The binder, a nanobody, covered a patch on a DUF1330 domain-containing protein from Pseudovibrio where a helical stretch lies beside a strand and its following loop. The structures here were modeled, so every binding effect should be read as a prediction.

Target sequence: MTQEEENTAVYAIVQLSIHDVDRYFNDYSAHLGSISARHGVERIAVSQHPDVIEGTYQKENTLILKFASRAVFDAWYNDPEYQPYKKIRHSVTDPNASTIVVLPAFQG

Starting nanobody: QVQLQESGGGLVQAGGSLRLSCAASGNSLDLYEMGWYRQAPGKEREFVAAIFREGSTYYADSVKGRFTISRDNAKNTVYLQMNSLKPEDTAVYYCASAGSEYWGQGTQVTVSS

Co-folded model of the target and the binder:
Amino acid sequence: MTQEEENTAVYAIVQLSIHDVDRYFNDYSAHLGSISARHGVERIAVSQHPDVIEGTYQKENTLILKFASRAVFDAWYNDPEYQPYKKIRHSVTDPNASTIVVLPAFQG
Amino acid sequence: QVQLQESGGGLVQAGGSLRLSCAASGNSLDLYEMGWYRQAPGKEREFVAAIFREGSTYYADSVKGRFTISRDNAKNTVYLQMNSLKPEDTAVYYCASAGSEYWGQGTQVTVSS
């Protein structure tokens, strides 16, 4: 990824396996609304139980989020206000069943 | 552009029951996750229950077995059935959606001893 691609939208594919429900909702998700809105995060697709058509996949909470550019994703992910909440997310989700990957939008 | 409107709050004796409703409007991805939070005077807002469009539910430990969250997807309405109410359940109850990005105005629940 280079700065020359900064105007290309990116998609984050997020898979989370939540093992501490009270902390996830009280200490993490309840605090994200304004941070997400500030960066213009768009929800494109979501499922708590994705339908596995082929292969092995953990049937976990899966989201596709759209960001206006890689720089916007980085600004959100590295937002100083988000960092304490990111640490909480790591502590209440299973790292062996949770991922975030980023893909550039296809430009044709 | 999500609008959430709670109703069904009121005064009830300990041990009693109430049913809260949240009428929602918005695009389906913003309404995929819906839930209830509550805030007692002088306390931080706390999670009560969440329900997803495909039916998955989550509950705070303090309400498990007493509260039931449900939804009617055709009406875009979420319900919270509250049984065996205790004075410590007294709070303003808020409906929320999209990971708590959108909030209703709240409905007061008061449980008297």

Residues are numbered sequentially along each chain, without an antibody scheme. At the start, binder Phe47, Ala50 and Tyr58 surrounded the target's helical Phe25. Binder Asp30 and Glu101 paired with target Arg43 on the strand, and CDR2 met the target loop at Gln48 and His49. All mutations were in the binder, and each trial was compared with the parent, the best design up to that point.

## Trial 1: G99D

G99D was predicted to weaken binding greatly. Gly99, in CDR3, had only grazed target Ser29, and the variant could not be placed reliably. There may have been no room for a side chain in this version of the loop.

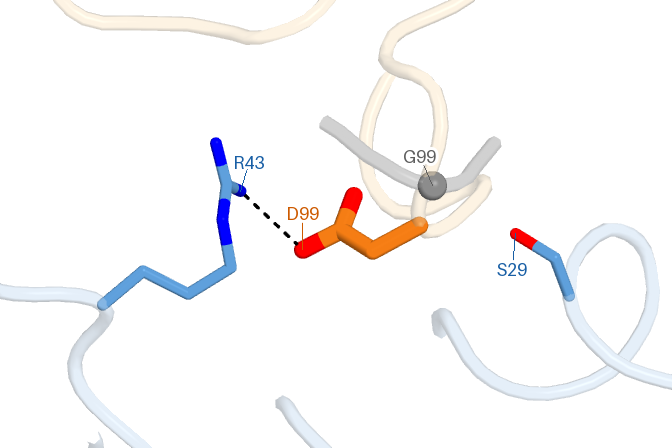
G99D near target Ser29 and Arg43, with the old side chain gray, the new one orange and target residues blue. Only one of the repeated predictions is pictured each time, with dashes for its possible hydrogen bonds; the description keeps to bonds found in a majority of the models.

## Trial 2: E54D+A98G+S100G

With E54D+A98G+S100G, predicted affinity stayed about level. The shorter Asp54 lost its hydrogen bond to the target Gln48 backbone, and the salt bridges to target Arg43 disappeared. A new backbone hydrogen bond from binder Gly99 to target Gly33 may have compensated. The parent was kept.

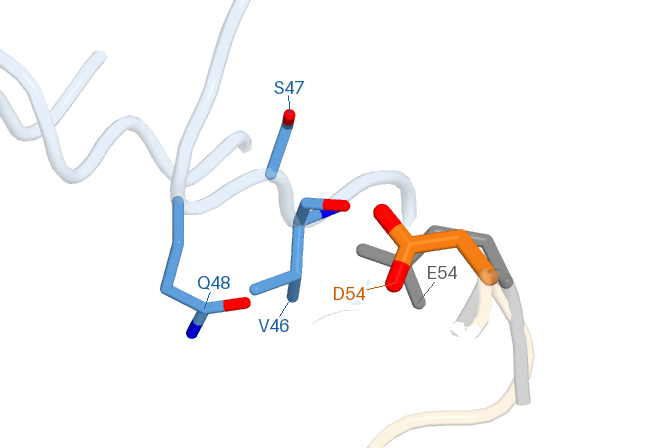
E54D beside target Val46, Ser47 and Gln48, with the old binder overlaid on the new pose.

## Trial 3: L29W+Y58L+G99N

The calculation disfavored L29W+Y58L+G99N. Trp29 hardly reached target Ile44, where leucine had rested. Leu58 still met target Val21 and Phe25 but could not hydrogen-bond to Gln48. Asn99 bonded to target Arg43, while binder Asp30 lost its salt bridge there. No single mutation could be blamed.

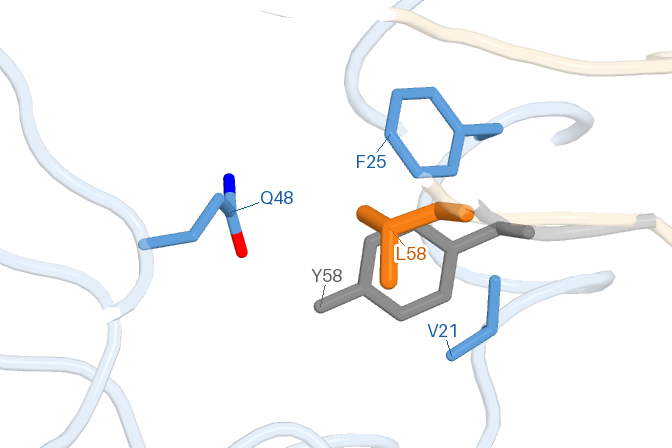
Y58L among target Val21, Phe25 and Gln48.

## Trial 4: Y58F

Y58F left predicted affinity essentially unchanged, and the parent stayed. The ring still lay against target Val21 and Phe25, but the hydrogen bond to Gln48 went with the hydroxyl. That bond therefore seemed dispensable.

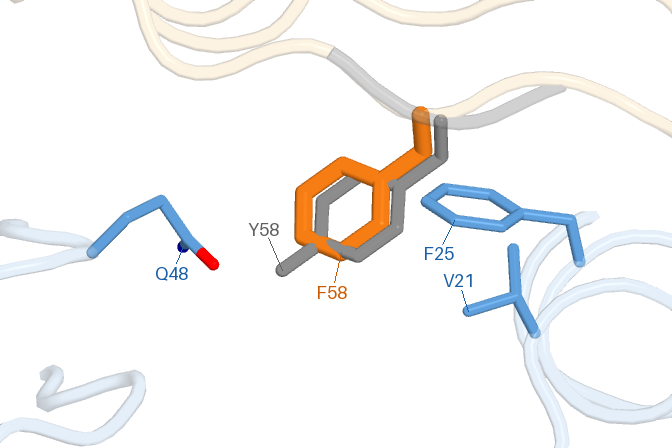
Y58F with target Val21, Phe25 and Gln48.

## Trial 5: A98V+G99D+S100G

A98V+G99D+S100G was predicted to stabilize the complex and became the parent. The pose shifted. Unlike the alanine, Val98 reached target Phe25, and its backbone hydrogen-bonded to Ser29 and Ala30. Asp99 made backbone bonds to target Leu32 and Gly33, while Gly100 gave up close contact with Ala30. Binder Glu33 replaced Asp30 as the partner of target Arg43.

G99D alone had been strongly disfavored, so its neighbors probably let CDR3 settle differently against the helix.

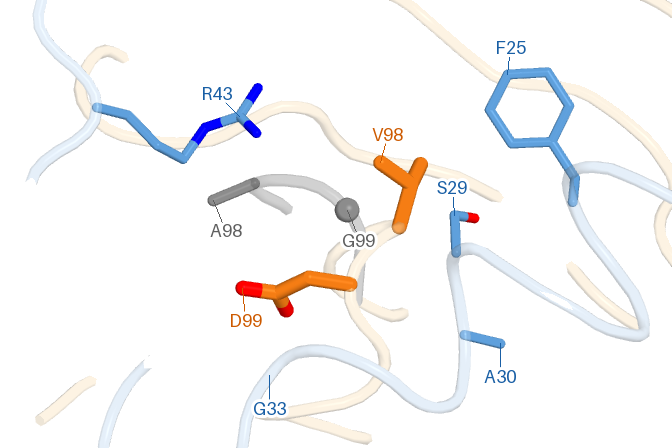
G99D and A98V with target Phe25, Ser29, Ala30, Gly33 and Arg43.

## Trial 6: F52Y

The calculation was indifferent to F52Y, which was not kept. Tyr52 retained the phenylalanine's contacts with target Phe25 and Val46 but lost Gln48, and its hydroxyl found no steady partner.

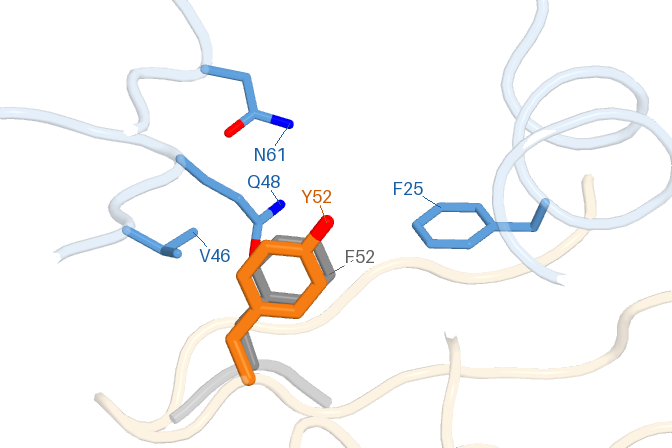
F52Y near target Phe25, Val46, Gln48 and Asn61.

## Trial 7: E101L

Predicted affinity rose with E101L, which was carried forward. In the shifted pose, Glu101 of CDR3 had merely brushed target Gly33 and Ala37. Leucine nestled against Gly33 and Ser34, and the binder's Thr57 backbone gained a hydrogen bond to target Gln48. A nonpolar side chain probably suited the flat helix surface at that glycine better than an unpaired charge.

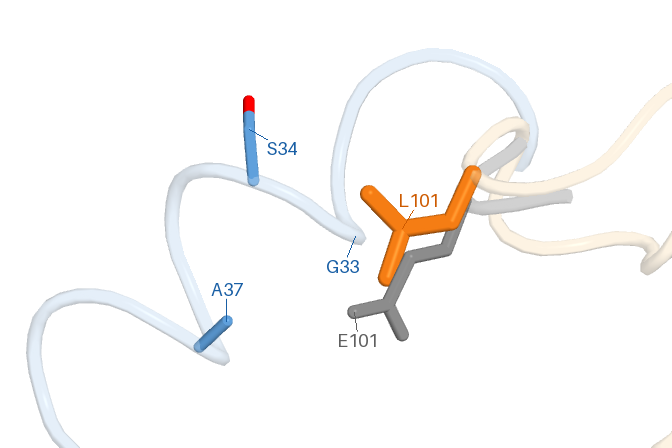
E101L beside target Gly33, Ser34 and Ala37.

## Trial 8: E33L+F52S+E54D

E33L+F52S+E54D was predicted to strengthen binding, and all three mutations entered the parent. Position 33, in CDR1, traded its salt bridge with target Arg43 for nonpolar contact with Phe25, and binder Asp30 regained the arginine. Ser52 gave up the ring's contacts with target Phe25 and Val46 and hydrogen-bonded to Gln48. Asp54 kept the glutamate's bond to the target Gln48 backbone and added bonds to Ser47 and the His49 backbone. Binder Tyr32 also bonded to the target Val46 backbone.

Short polar side chains seemed to suit the loop, although the gain belonged to the set as a whole.

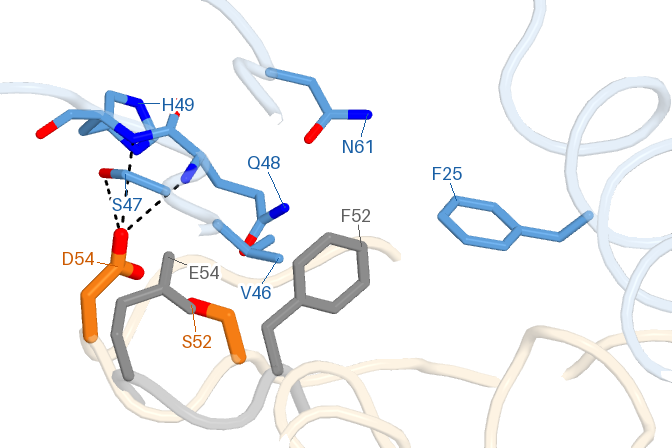
E54D and F52S with target Phe25, Val46, Ser47, Gln48, His49 and Asn61.

## Trial 9: D99F

Predicted affinity fell sharply with D99F. In the parent, Asp99 had a backbone bond to target Gly33 and a salt bridge to Arg43. Phenylalanine lost both and lay against target Arg43, Val46 and Leu63, while binder Ser52 let go of target Gln48. Nonpolar bulk apparently could not replace those polar anchors.

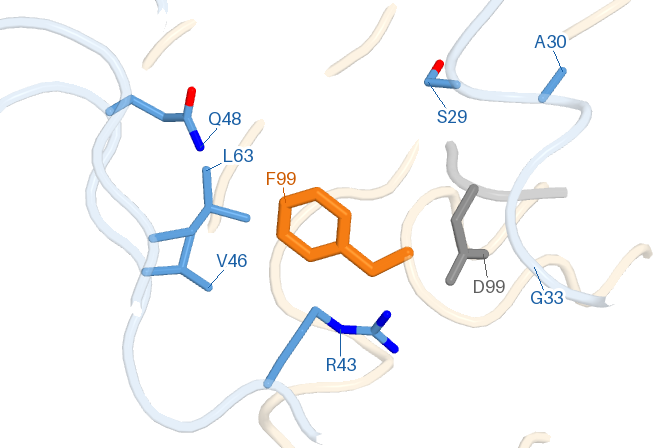
D99F amid target Ser29, Ala30, Gly33, Arg43, Val46, Gln48 and Leu63.

## Trial 10: D54S

D54S was predicted to destabilize the complex. Aspartate had bonded to target Ser47 and the backbone of Gln48 and His49, whereas serine made no lasting contact, probably lacking the reach and the forked carboxylate. The binder's Asp30 salt bridge and Tyr32 hydrogen bond were also lost.

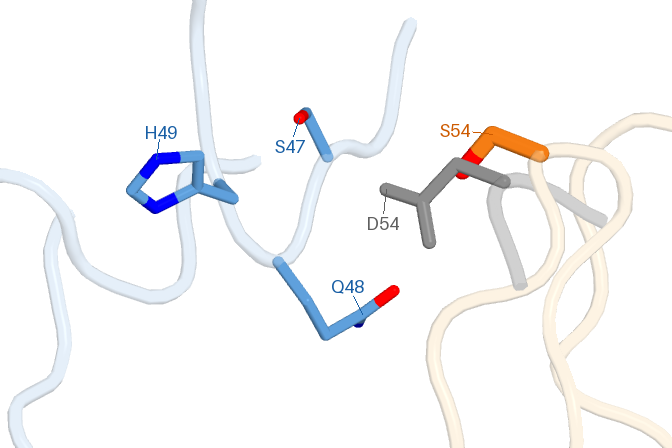
D54S beside target Ser47, Gln48 and His49.

## Trial 11: D30G+L33A+Y59E

D30G+L33A+Y59E was heavily disfavored by the calculation, which found no dependable pose. The mutations removed the acid paired with target Arg43, trimmed the leucine touching Phe25, and added a negative charge near target Asp22. Any of these could have contributed.

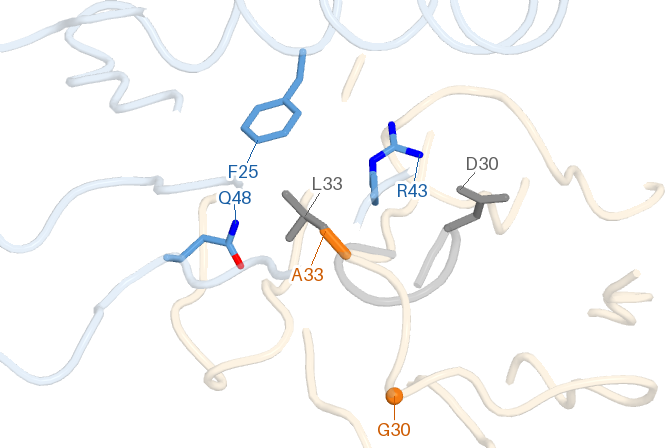
L33A and D30G near target Phe25, Arg43 and Gln48, with the variant overlaid on the parent's pose.

## Trial 12: L29I+Y32R+Y58K

L29I+Y32R+Y58K was predicted to weaken binding severely, and the variant's placement was uncertain. Leu29 had leaned on target Arg43 and Ile44, Tyr32 on Val46 and Ser47, and Tyr58 on Val21, Phe25 and Gln48. Swapping both rings for flexible, positive side chains plausibly spoiled that fit, though neither swap was tested alone.

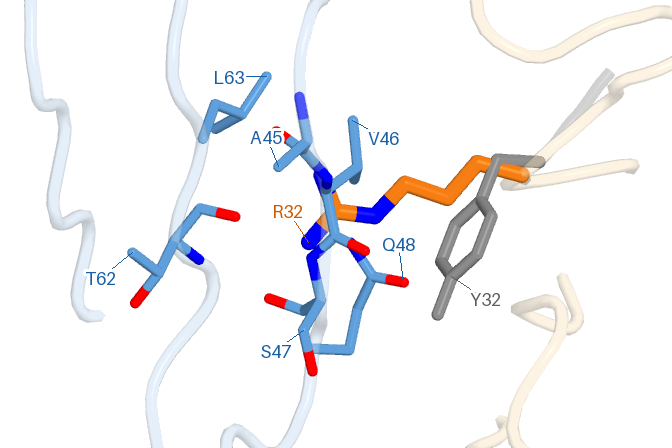
Y32R overlaid on the parent's pose, near target Ala45, Val46, Ser47, Gln48, Thr62 and Leu63.

## Trial 13: Y32N+L33I+V98I

Predicted affinity dropped with Y32N+L33I+V98I. Asn32 lost the tyrosine's hold on target Val46 and Ser47, and Ile33 met Val46 instead of Phe25. Binder Asp30 and Ser52 lost their bonds too. Ile98 preserved the valine's contacts, which pointed toward CDR1 as the likelier cause.

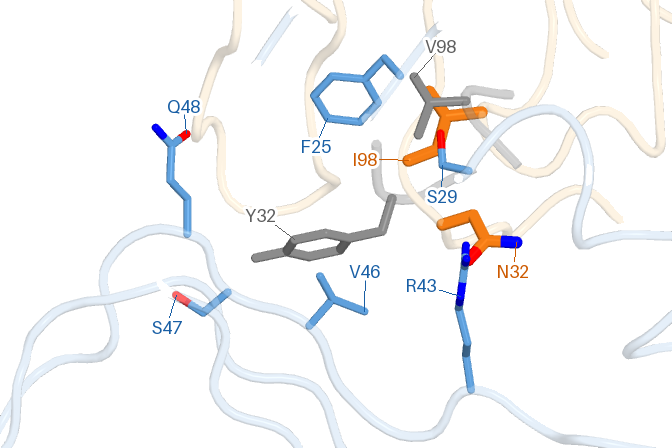
V98I and Y32N with target Phe25, Ser29, Arg43, Val46, Ser47 and Gln48.

## Trial 14: V98T

V98T made little difference to predicted binding and was not adopted. Threonine, branched like valine, kept the contact with target Phe25 and the backbone bonds to Ser29 and Ala30, though binder Tyr37 slipped off Ala30. Shape seemed to matter more here than polarity.

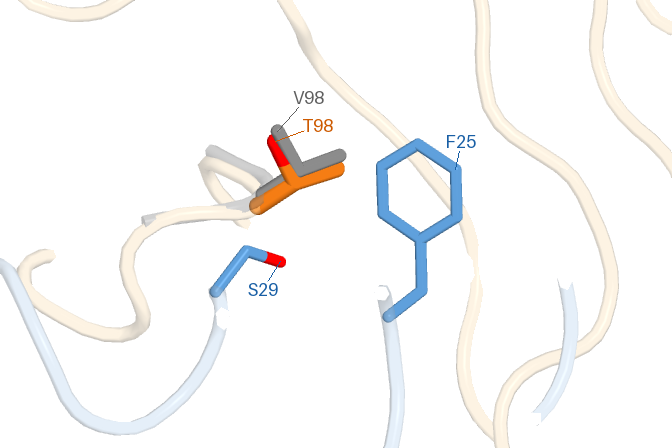
V98T next to target Phe25 and Ser29.

## Trial 15: S56P

The calculation favored S56P, and it joined the parent. Serine had touched target Gln48 and hydrogen-bonded to His49. Proline lost the bond but rested against both residues, and binder Leu33 now reached Gln48 as well. The ring may also have stiffened CDR2 in a suitable shape.

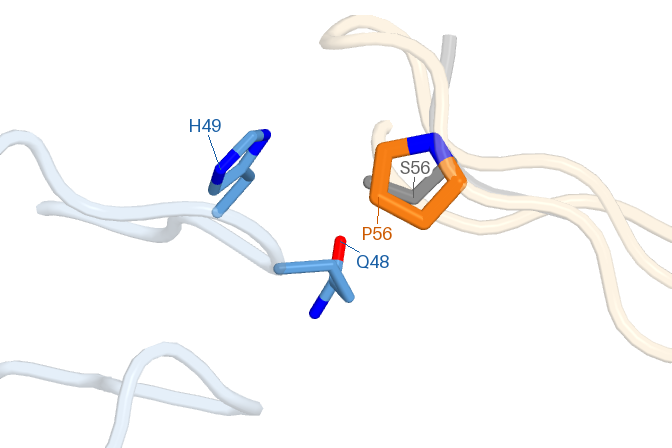
S56P against target Gln48 and His49.

## Trial 16: L33E+V98G+D99E

L33E+V98G+D99E was predicted to destabilize the complex substantially. Glu33 still touched target Phe25 and bonded to Gln48, and Glu99 kept the salt bridge to Arg43. Gly98, however, lost the valine's contact with Phe25 and its backbone bonds to the helix, while binder Tyr37 and Asp54 also lost hydrogen bonding. Loosening CDR3 was a plausible cause, but it was not isolated.

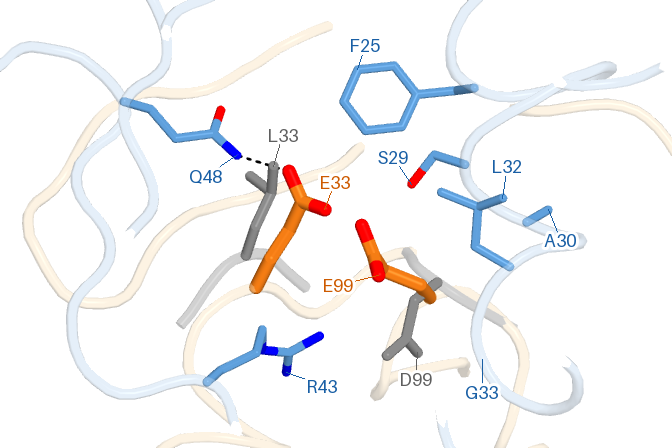
D99E and L33E with target Phe25, Ser29, Ala30, Leu32, Gly33, Arg43 and Gln48.

## Final design

The best design came from trial 15 and carried E33L+F52S+E54D+S56P+A98V+G99D+S100G+E101L. Its interface was modeled with confidence, and its predicted binding was far stronger than at the start.

Final nanobody: QVQLQESGGGLVQAGGSLRLSCAASGNSLDLYLMGWYRQAPGKEREFVAAISRDGPTYYADSVKGRFTISRDNAKNTVYLQMNSLKPEDTAVYYCASVDGLYWGQGTQVTVSS

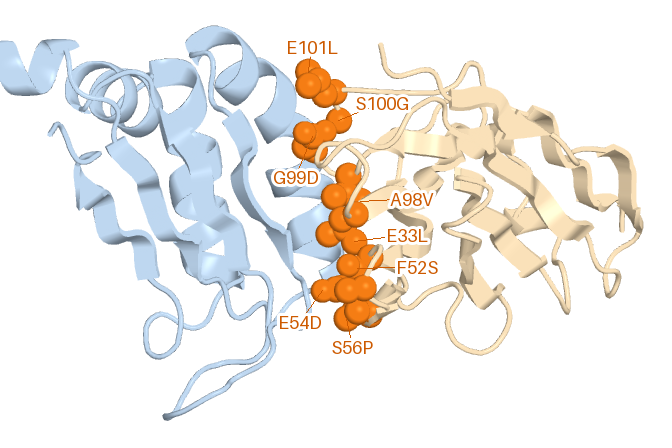
The final complex, with the target pale blue, the binder pale orange and the mutated side chains as orange spheres.

## What the target wants

The predictions favored a largely nonpolar pocket around target Phe25, formed by binder Leu33, Phe47, Ala50, a ring at 58 and a branched residue at 98, where valine and threonine did about equally well. Along the helix, they favored CDR3 backbone hydrogen bonds and Leu101 over target Gly33.

Target Arg43 was best served by binder Asp30 and Asp99, the latter favored only once Val98 and Gly100 accompanied it. Binder Tyr32 covered the strand at Val46 and Ser47. At the target's Gln48 and His49, the preferred CDR2 combined hydrogen bonds from Ser52 and Asp54 with close contact from Pro56.

The predictions argued against phenylalanine at binder position 99 and serine at 54. Combinations that removed the rings at 32 or 58, shrank Leu33 along with Asp30, or reduced Val98 to glycine were also disfavored.